Shaping a nanobody to holo-[acyl-carrier-protein] synthase

This site poses a problem of mixed chemistry: greasy helical side chains lie among charged ones, next to a glycine-rich loop with backbone available for hydrogen bonding. A binder has to cover the greasy parts without leaving polar groups buried and unpaired. The target is holo-[acyl-carrier-protein] synthase from Micrococcales, and the binder is a nanobody. All structures and outcomes here are model predictions, so experiments might show something different.

Target sequence: MIRGIGIDVVNIERFAETIRRTPALVGRLFTAKESEGLTARSLAARFAAKEALAKALGAPGGLAWHDAVIEGGRGEPPVIRLTGTCADRAAQLGATRWHVSLTHDEPVAQAVVILEG

Starting nanobody: QVQLVESGGGSVQAGGSLRLSCAASGNTVSTYNMGWFRQAPGKEREGVAALLTSGGGTYYADSVKGRFTVSLDNAKNTVYLQMNSLKPEDTALYYCAAARGSSWLPLSEEPLIDYWGQGTQVTVSA

Computed backbone of the complex, before any changes:
Amino acid sequence: MIRGIGIDVVNIERFAETIRRTPALVGRLFTAKESEGLTARSLAARFAAKEALAKALGAPGGLAWHDAVIEGGRGEPPVIRLTGTCADRAAQLGATRWHVSLTHDEPVAQAVVILEG
Amino acid sequence: QVQLVESGGGSVQAGGSLRLSCAASGNTVSTYNMGWFRQAPGKEREGVAALLTSGGGTYYADSVKGRFTVSLDNAKNTVYLQMNSLKPEDTALYYCAAARGSSWLPLSEEPLIDYWGQGTQVTVSA
């Protein structure tokens, strides 16, 4: 059963400018391992994935950015690992599995997240 | 360029009510996530309430849940904050904020806020 669905679109150039102006934001949104070696375009897509996840969780507020970690995507399908605040909320919704898909085509990056349970 | 203009602030006794308005230029309330922040003297600005246009969700800080309600009027391009059962600790300068694509609003990431209003003062006396 689908327990939640979320989609998000991020303007790549706007996101890149935001992190250029406030470099510390990268570490606040992503773990060091998550962001290592990624371009602004790739980070924008992962940011879209975190936003899409929050919407799929019903946009509850109080979610921690590092509790939703995007892995893979360098020749492998991306996955989201949920912990802490995000995992707790997913459990409240009865979700036991989740899926993410990312895409980008200038000027935007997009992500969709589906929760199942 | 988006302009946000807050109104409805003032002085009220504890237990009273106020309604804040945020008039936005253009089609802002249909395009942006809208939120309310506040800053008490000597404190950091904190998120109070938000309304997510793409998901329809609302968010409230724990300190205001059950007392404050955020709402939207698309026709007037205006966001409201209804504040009931006001307490002295609600005294602050209240800001309207607009941001794209930040479902984690309103409670953490000021660099992701695209536009701020100038603020409206709310003072709650004991």
């Amino acid at each position: 059963m689908i327990r939640g669905i979320g989609i998000d679109v991020v303007n790549i150039e706007r996101f890149a400018e935001t992190i250029r102006r406030t470099p510390a934001l990268v570490g606040r949104l992503f773990t060091a391992k998550e962001s290592e070696g990624l371009t602004a375009r790739s980070l924008a897509a992962r940011f879209a994935a975190k936003e899409a996840l929050a919407k799929a969780l019903g946009a509850p507020g109080g979610l921690a950015w590092h509790d939703a970690v995007i892995e893979g995507g360098r020749g492998e399908p991306p996955v989201i690992r949920l912990t802490g605040t995000c995992a707790d909320r997913a459990a409240q919704l009865g979700a036991t599995r989740w899926h993410v898909s990312l895409t980008h085509d200038e000027p935007v990056a997009q992500a969709v997240v589906i929760l199942e349970g | 360029q988006v302009q946000l203009v807050e109104s409805g602030g003032g002085s009220v006794q504890a237990g009273g009510s106020l309604r804040l308005s945020c008039a936005a230029s253009g089609n802002t309330v249909s395009t942006y996530n809208m939120g309310w922040f506040r800053q008490a003297p000597g404190k950091e600005r904190e998120g109070v309430a938000a309304l997510l246009t793409s998901g329809g969700g609302t968010y409230y800080a724990d300190s205001v849940k059950g007392r404050f309600t955020v709402s939207l009027d698309n026709a007037k391009n205006t966001v409201y904050l209804q504040m009931n059962s006001l307490k002295p600790e609600d005294t602050a300068l209240y800001y309207c904020a607009a941001a794209r694509g930040s479902s984690w609003l309103p409670l953490s990431e000021e660099p992701l806020i695209d536009y701020w209003g100038q603020g409206t003062q709310v003072t709650v006396s004991a």

Numbering is sequential along each chain, with no antibody scheme. Replacements are always in the binder, where positions 52 and 59 belong to CDR2 and 100 to 114 to CDR3. Each mutant is built on and compared with the working design, the best so far.

Binder S103 hydrogen-bonds to target E51, and W104 packs against target K50, E51, A54 and L63 to W65. If S103→G + W104→V were adopted, would it be worth keeping?

Prediction: Yes, binding improves, and this becomes the working design. Both new residues make little or no contact, but the binder shifts, bringing its Y59 against target K55 and its framework D62 into a backbone hydrogen bond with target P60. Smaller residues may permit a better overall seating.

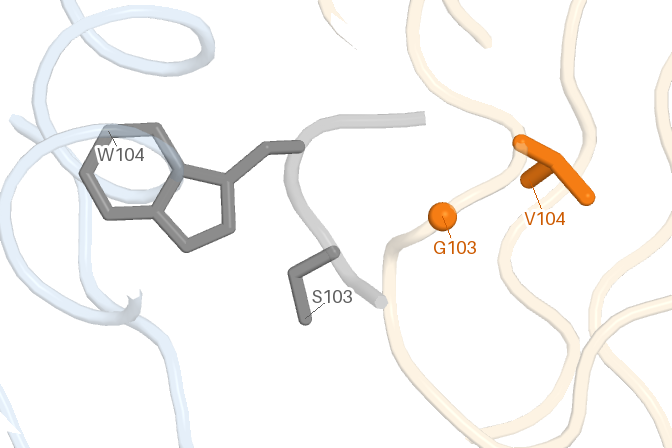
S103→G + W104→V, with old side chains gray and new ones orange; target residues, blue in close-ups, are too distant to appear. These views use one predicted model apiece and draw its polar contacts as dashes; the discussion ignores those that don't recur across predictions.

Binder L52 grazes target K55, Y59 rests on target K55, G58 and A59, and L112 on target L25 and F47. Is binding diminished with L52→F + Y59→S + L112→A?

Prediction: Yes, greatly. No reliable pose emerges. Trimming two packing side chains plausibly removes support, though the blame cannot be divided.

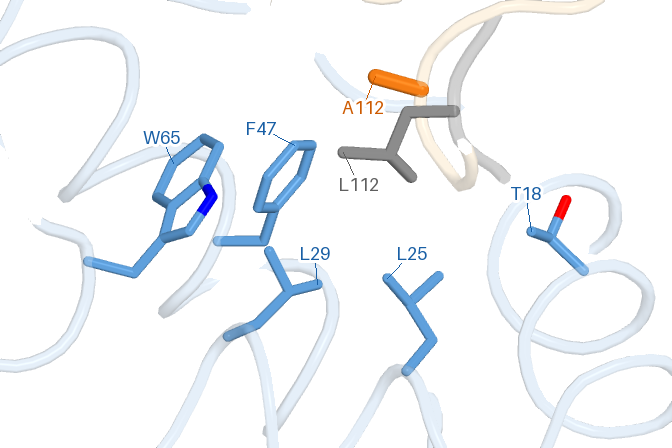
L112→A beside target L25, L29, F47 and W65.

Binder S102 hydrogen-bonds to target D8 and packs on E51, L107 lies against target W65, and P111 against target T22 and L25. What happens to binding with S102→T + L107→H + P111→L?

Prediction: It likely goes up, and all three are carried forward. T102 and H107 both hydrogen-bond to target E51, H107 packs on target A54, L63 and W65, and L111 extends to target R28. Histidine may suit this spot by pairing a flat ring with a hydrogen-bond donor, but its contribution is not isolated.

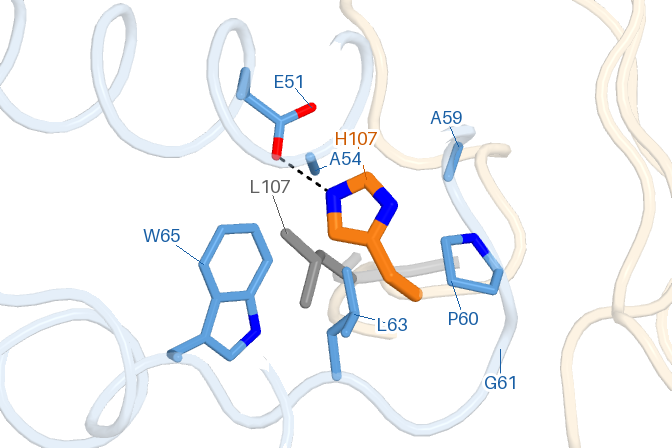
L107→H among target E51, A54, L63 and W65.

Binder Y59 packs on target K55 and A59, while S108 only brushes target E51 and W65. Would Y59→W + S108→V hurt the binder's grip?

Prediction: Yes, it would weaken binding severely, leaving no dependable pose. The larger ring may fit poorly by the target loop, or valine may disturb CDR3.

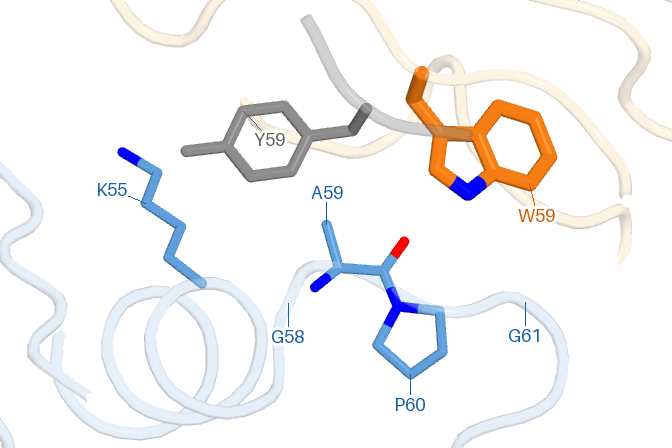
Y59→W near target K55 and loop residues G58 to G61.

Binder L105 shares target K55 with Y59, which also touches target A59. What verdict would you give Y59→L + L105→Y?

Prediction: Strongly unfavourable; binding drops, and the model settles on no trustworthy pose. Moving the aromatic ring from one position to the other may spoil the packing around the lysine.

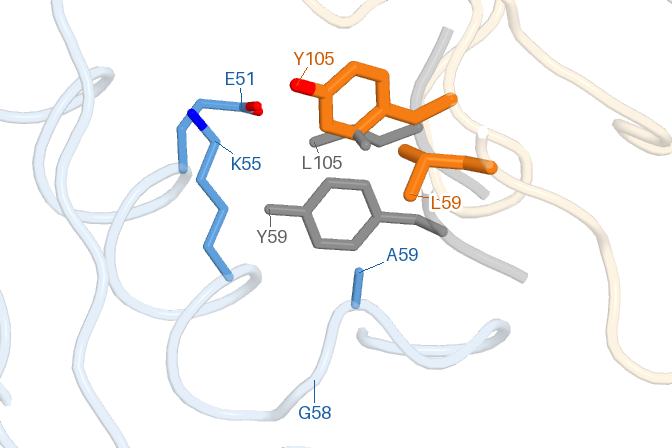
Y59→L + L105→Y beside target E51, K55, G58 and A59.

Binder L111 packs on target T22, L25 and R28. If L111→G were adopted, would it be worth keeping?

Prediction: Yes, binding improves, and glycine joins the working design. It only skims target T18 and L25, but binder L112 now reaches target L29 and binder D62 regains packing on target P60. Leucine's contacts appear dispensable, and removing it may let the neighbours settle.

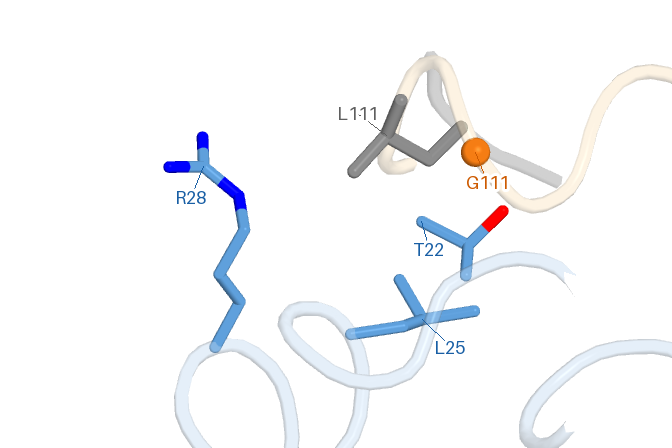
L111→G opposite target T22, L25 and R28.

Binder Y59 still lies against target K55 and A59. Is binding diminished with Y59→V alone?

Prediction: Yes, diminished. Valine scarcely reaches target A59 to G61, the pose moves, and binder D62 loses both its hold on target P60 and a salt bridge to target R89. Tyrosine's long, flat side chain probably helps position this edge of the binder.

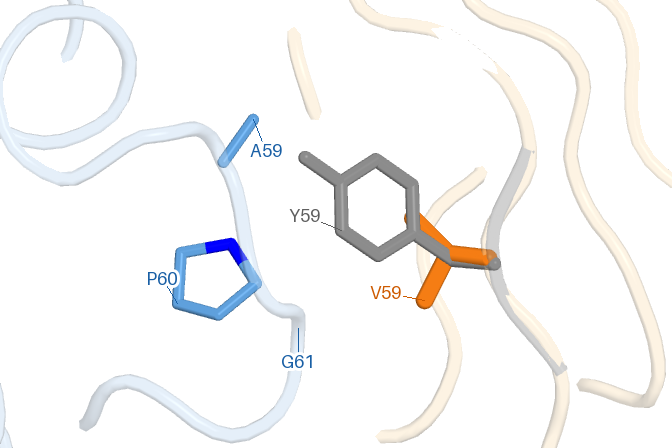
Y59→V next to target A59, P60 and G61.

Binder T102 hydrogen-bonds to target E51. What happens to binding with T102→R?

Prediction: It likely goes down. Arginine forms a salt bridge with target E51 and packs on A54 and W65, but the binder shifts, losing its Y59 packing and its D62 backbone bond. The long side chain seems to gain local contacts at the expense of distant ones.

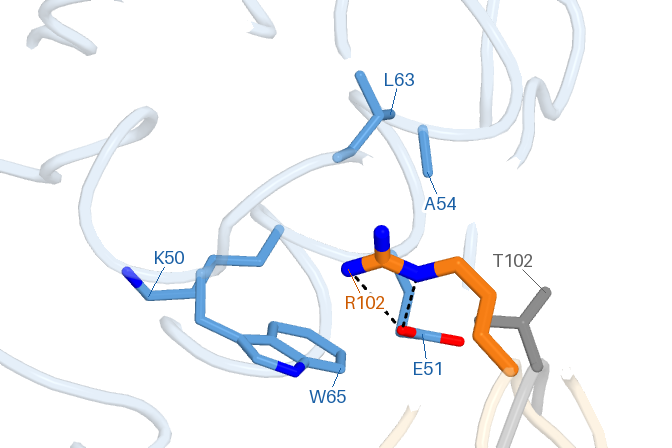
T102→R among target K50, E51, A54 and W65.

Binder R100 packs on target R14 despite their like charges, S108 grazes target W65, and D114 grazes target R21. Would R100→G + S108→I + D114→T hurt the grip?

Prediction: Yes, binding would be far weaker, with no credible pose. Any relief from repulsion may be outweighed by lost packing or an altered CDR3 shape.

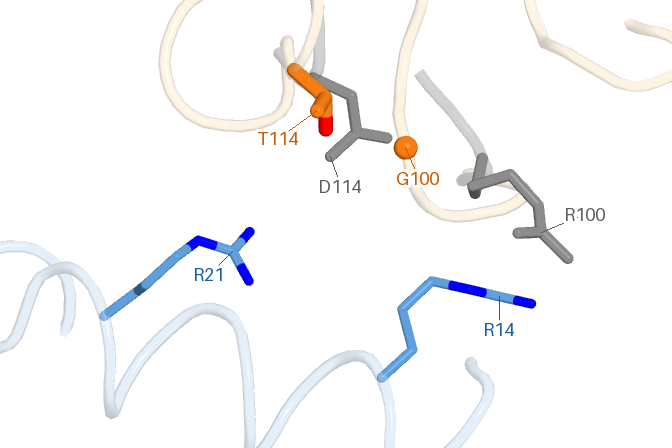
R100→G + D114→T near target R14 and R21.

Binder Y59 packs on target K55 and A59, and R100 on target R14. What verdict would you give Y59→R + R100→T?

Prediction: Very unfavourable; binding falls steeply. R59 hydrogen-bonds to the backbone of target G58 and A59, while T100 hardly meets target R14. The pose changes and binder D62 lets go of target P60 and R89, suggesting that the new bonds cannot replace the old packing.

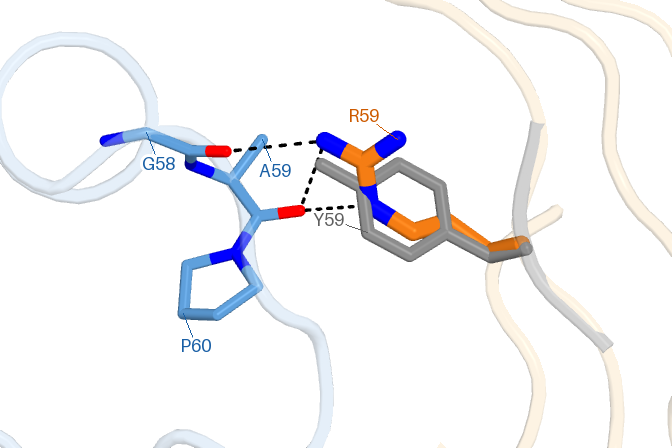
Y59→R beside target G58, A59 and P60.

Binder L112 nestles among target L25, L29, F47 and W65, while D114 lightly touches target R21. If L112→V + D114→L were adopted, would it be worth keeping?

Prediction: No, binding declines sharply and no convincing pose remains. Valine may be too short for the hydrophobic patch, and leucine removes a negative charge near target arginines.

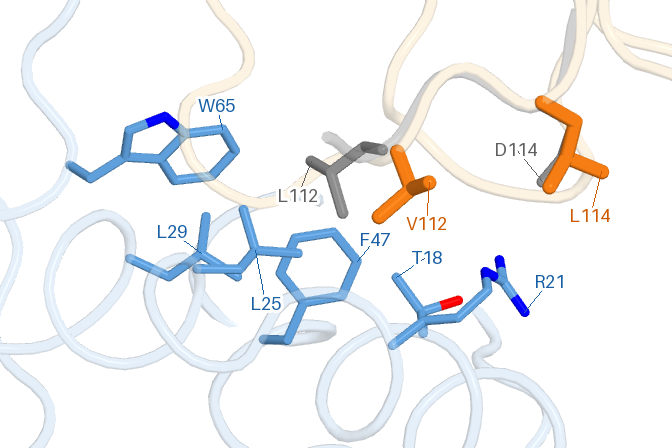
L112→V + D114→L near target R21, L25, L29, F47 and W65.

Binder D114 has only that faint contact with target R21. Is binding diminished with D114→K alone?

Prediction: Yes, heavily. In a shifted pose, lysine forms a salt bridge with target D8, bonds to the V9 backbone and packs on F47 and E51. Binder Y59 leaves target K55, and binder D62 leaves target P60. Reversing the charge may pull the binder out of register.

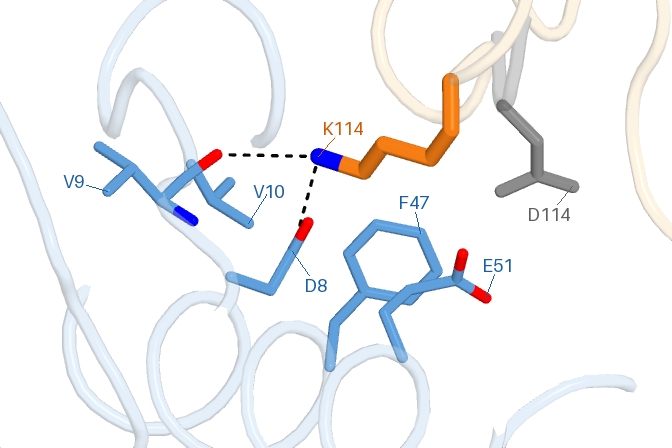
D114→K among target D8, V9, F47 and E51.

Binder L112 sits against target L25, L29, F47 and W65. What happens to binding with L112→Y?

Prediction: It likely plummets, and no pose can be trusted. The rigid, hydroxyl-tipped ring is probably a poor match for a greasy space that accommodates leucine.

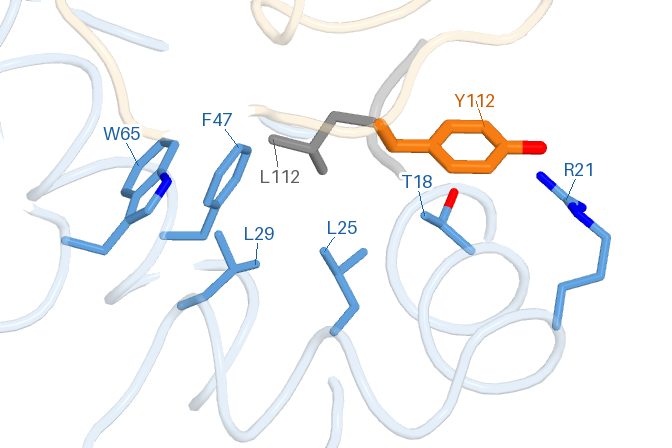
L112→Y facing target L25, L29, F47 and W65.

Binder R100 leans on target R14, and P106 just brushes target A59 and G61. Would R100→Q + P106→H hurt the grip?

Prediction: Yes, it would weaken binding greatly. Q100 hydrogen-bonds to target R14 and H106 packs on target W65, but binder H107 loses its bond to target E51 and binder D62 parts from target P60. Proline may have been holding CDR3 in shape, though either replacement could be responsible.

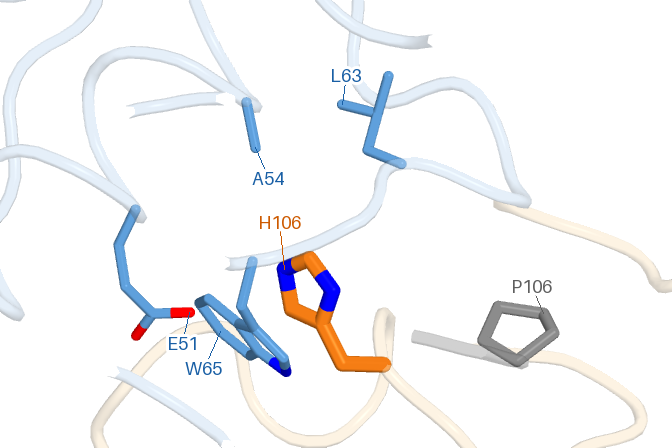
P106→H near target E51, A54, L63 and W65.

Binder T102 hydrogen-bonds to target E51, while G111 skims target T18 and L25. What verdict would you give T102→S + G111→E?

Prediction: Favourable; binding goes up, and both enter the working design. S102 hydrogen-bonds to target D8 and E51, and E111 packs on target T22 and forms a salt bridge with R28. Binder E109 gains a hydrogen bond to target W65, although binder L112 loses target L29 and W65. Better polar pairing at both positions may outweigh that loss.

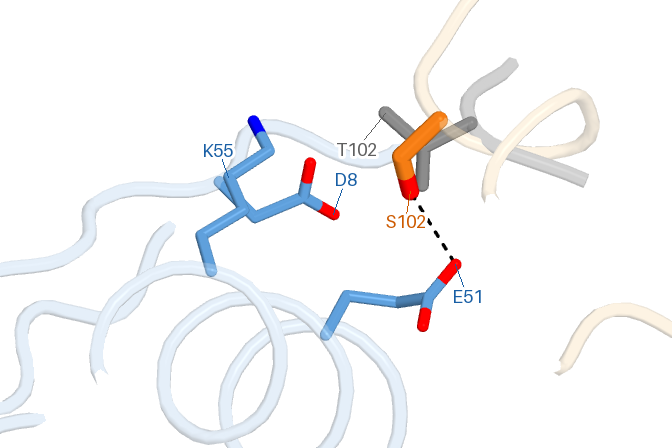
T102→S beside target D8, E51 and K55.

Binder P106 grazes target A59 and G61, E111 engages target T22 and R28, and L112 packs on target F47. If P106→S + E111→P + L112→F were adopted, would it be worth keeping?

Prediction: No, binding declines steeply. F112 spreads across target F15, T18, L25, L29 and F47, P111 meets target L25, and S106 hardly touches anything. The E111 salt bridge disappears, as do the bonds from binder S102 to target E51 and binder D62 to target P60. Extra packing apparently fails to compensate.

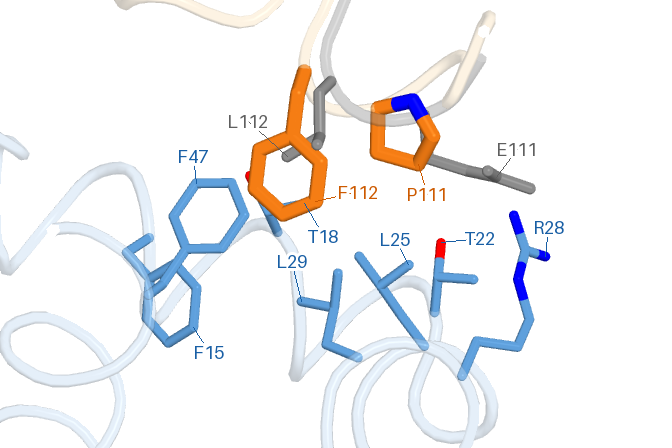
E111→P + L112→F among target F15, T22, L25, R28 and F47.

Binder H107 bonds to target E51 and packs on A54 and W65, E110 has no lasting contact, and L112 rests on target F47. Is binding diminished with H107→L + E110→P + L112→F?

Prediction: Yes, greatly. F112 again packs widely, but neither L107 nor P110 holds the target. Binder S102 also releases target E51, and binder D62 loses its backbone bond and salt bridge. The broken polar network is a plausible cause.

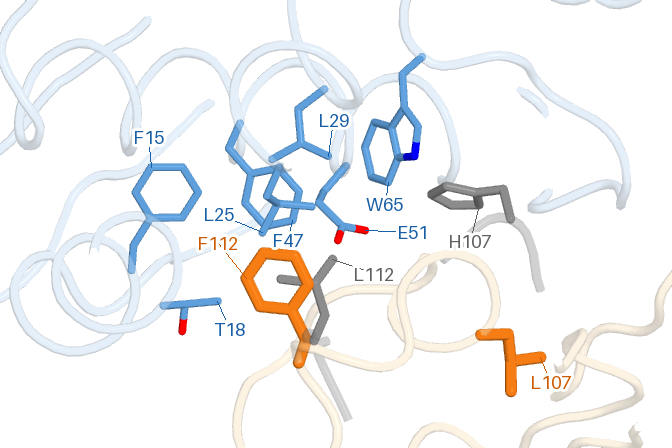
H107→L + L112→F near target F15, L25, F47, E51 and W65.

The best design overall is the working design that followed T102→S + G111→E. It differs from the start by S103→G + W104→V + L107→H + P111→E, has a confidently modelled interface and is predicted to bind far better.

Final nanobody: QVQLVESGGGSVQAGGSLRLSCAASGNTVSTYNMGWFRQAPGKEREGVAALLTSGGGTYYADSVKGRFTVSLDNAKNTVYLQMNSLKPEDTALYYCAAARGSGVLPHSEEELIDYWGQGTQVTVSA

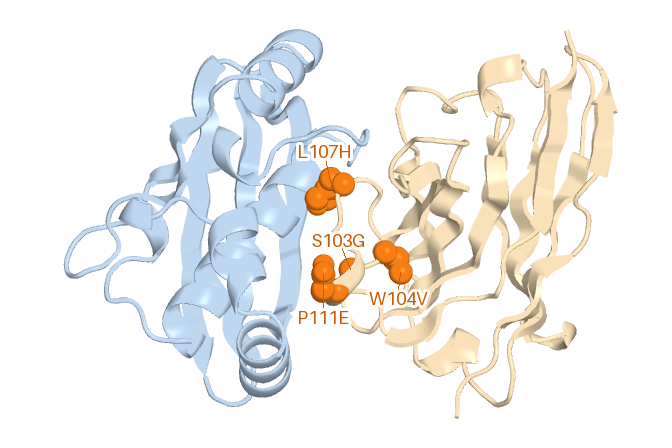
The final complex, with the target pale blue, the binder pale orange and side chains that differ from the start as orange spheres.

What does this target want from a binder? The predictions favor compact hydrogen-bond donors facing its acids: serine at binder 102 for target D8 and E51, and histidine at 107 for target E51, packed against A54 and W65. They favor glutamates at binder 109 and 111 for target R28, leucine at 112 on target F47, and the small glycine and valine pair at 103 and 104. At the other edge, they favor binder Y59 and L105 against target K55, with binder D62 holding target P60 and R89.

They argue against valine at binder 59, tyrosine at 112, and long cationic side chains at 102 or 114. Binder R100 and P106 seem safest left alone, though neither is changed singly. Above all, a new contact tends not to pay off when the rest of the interface slips: every weaker mutant with a usable pose loses the backbone bond between binder D62 and target P60.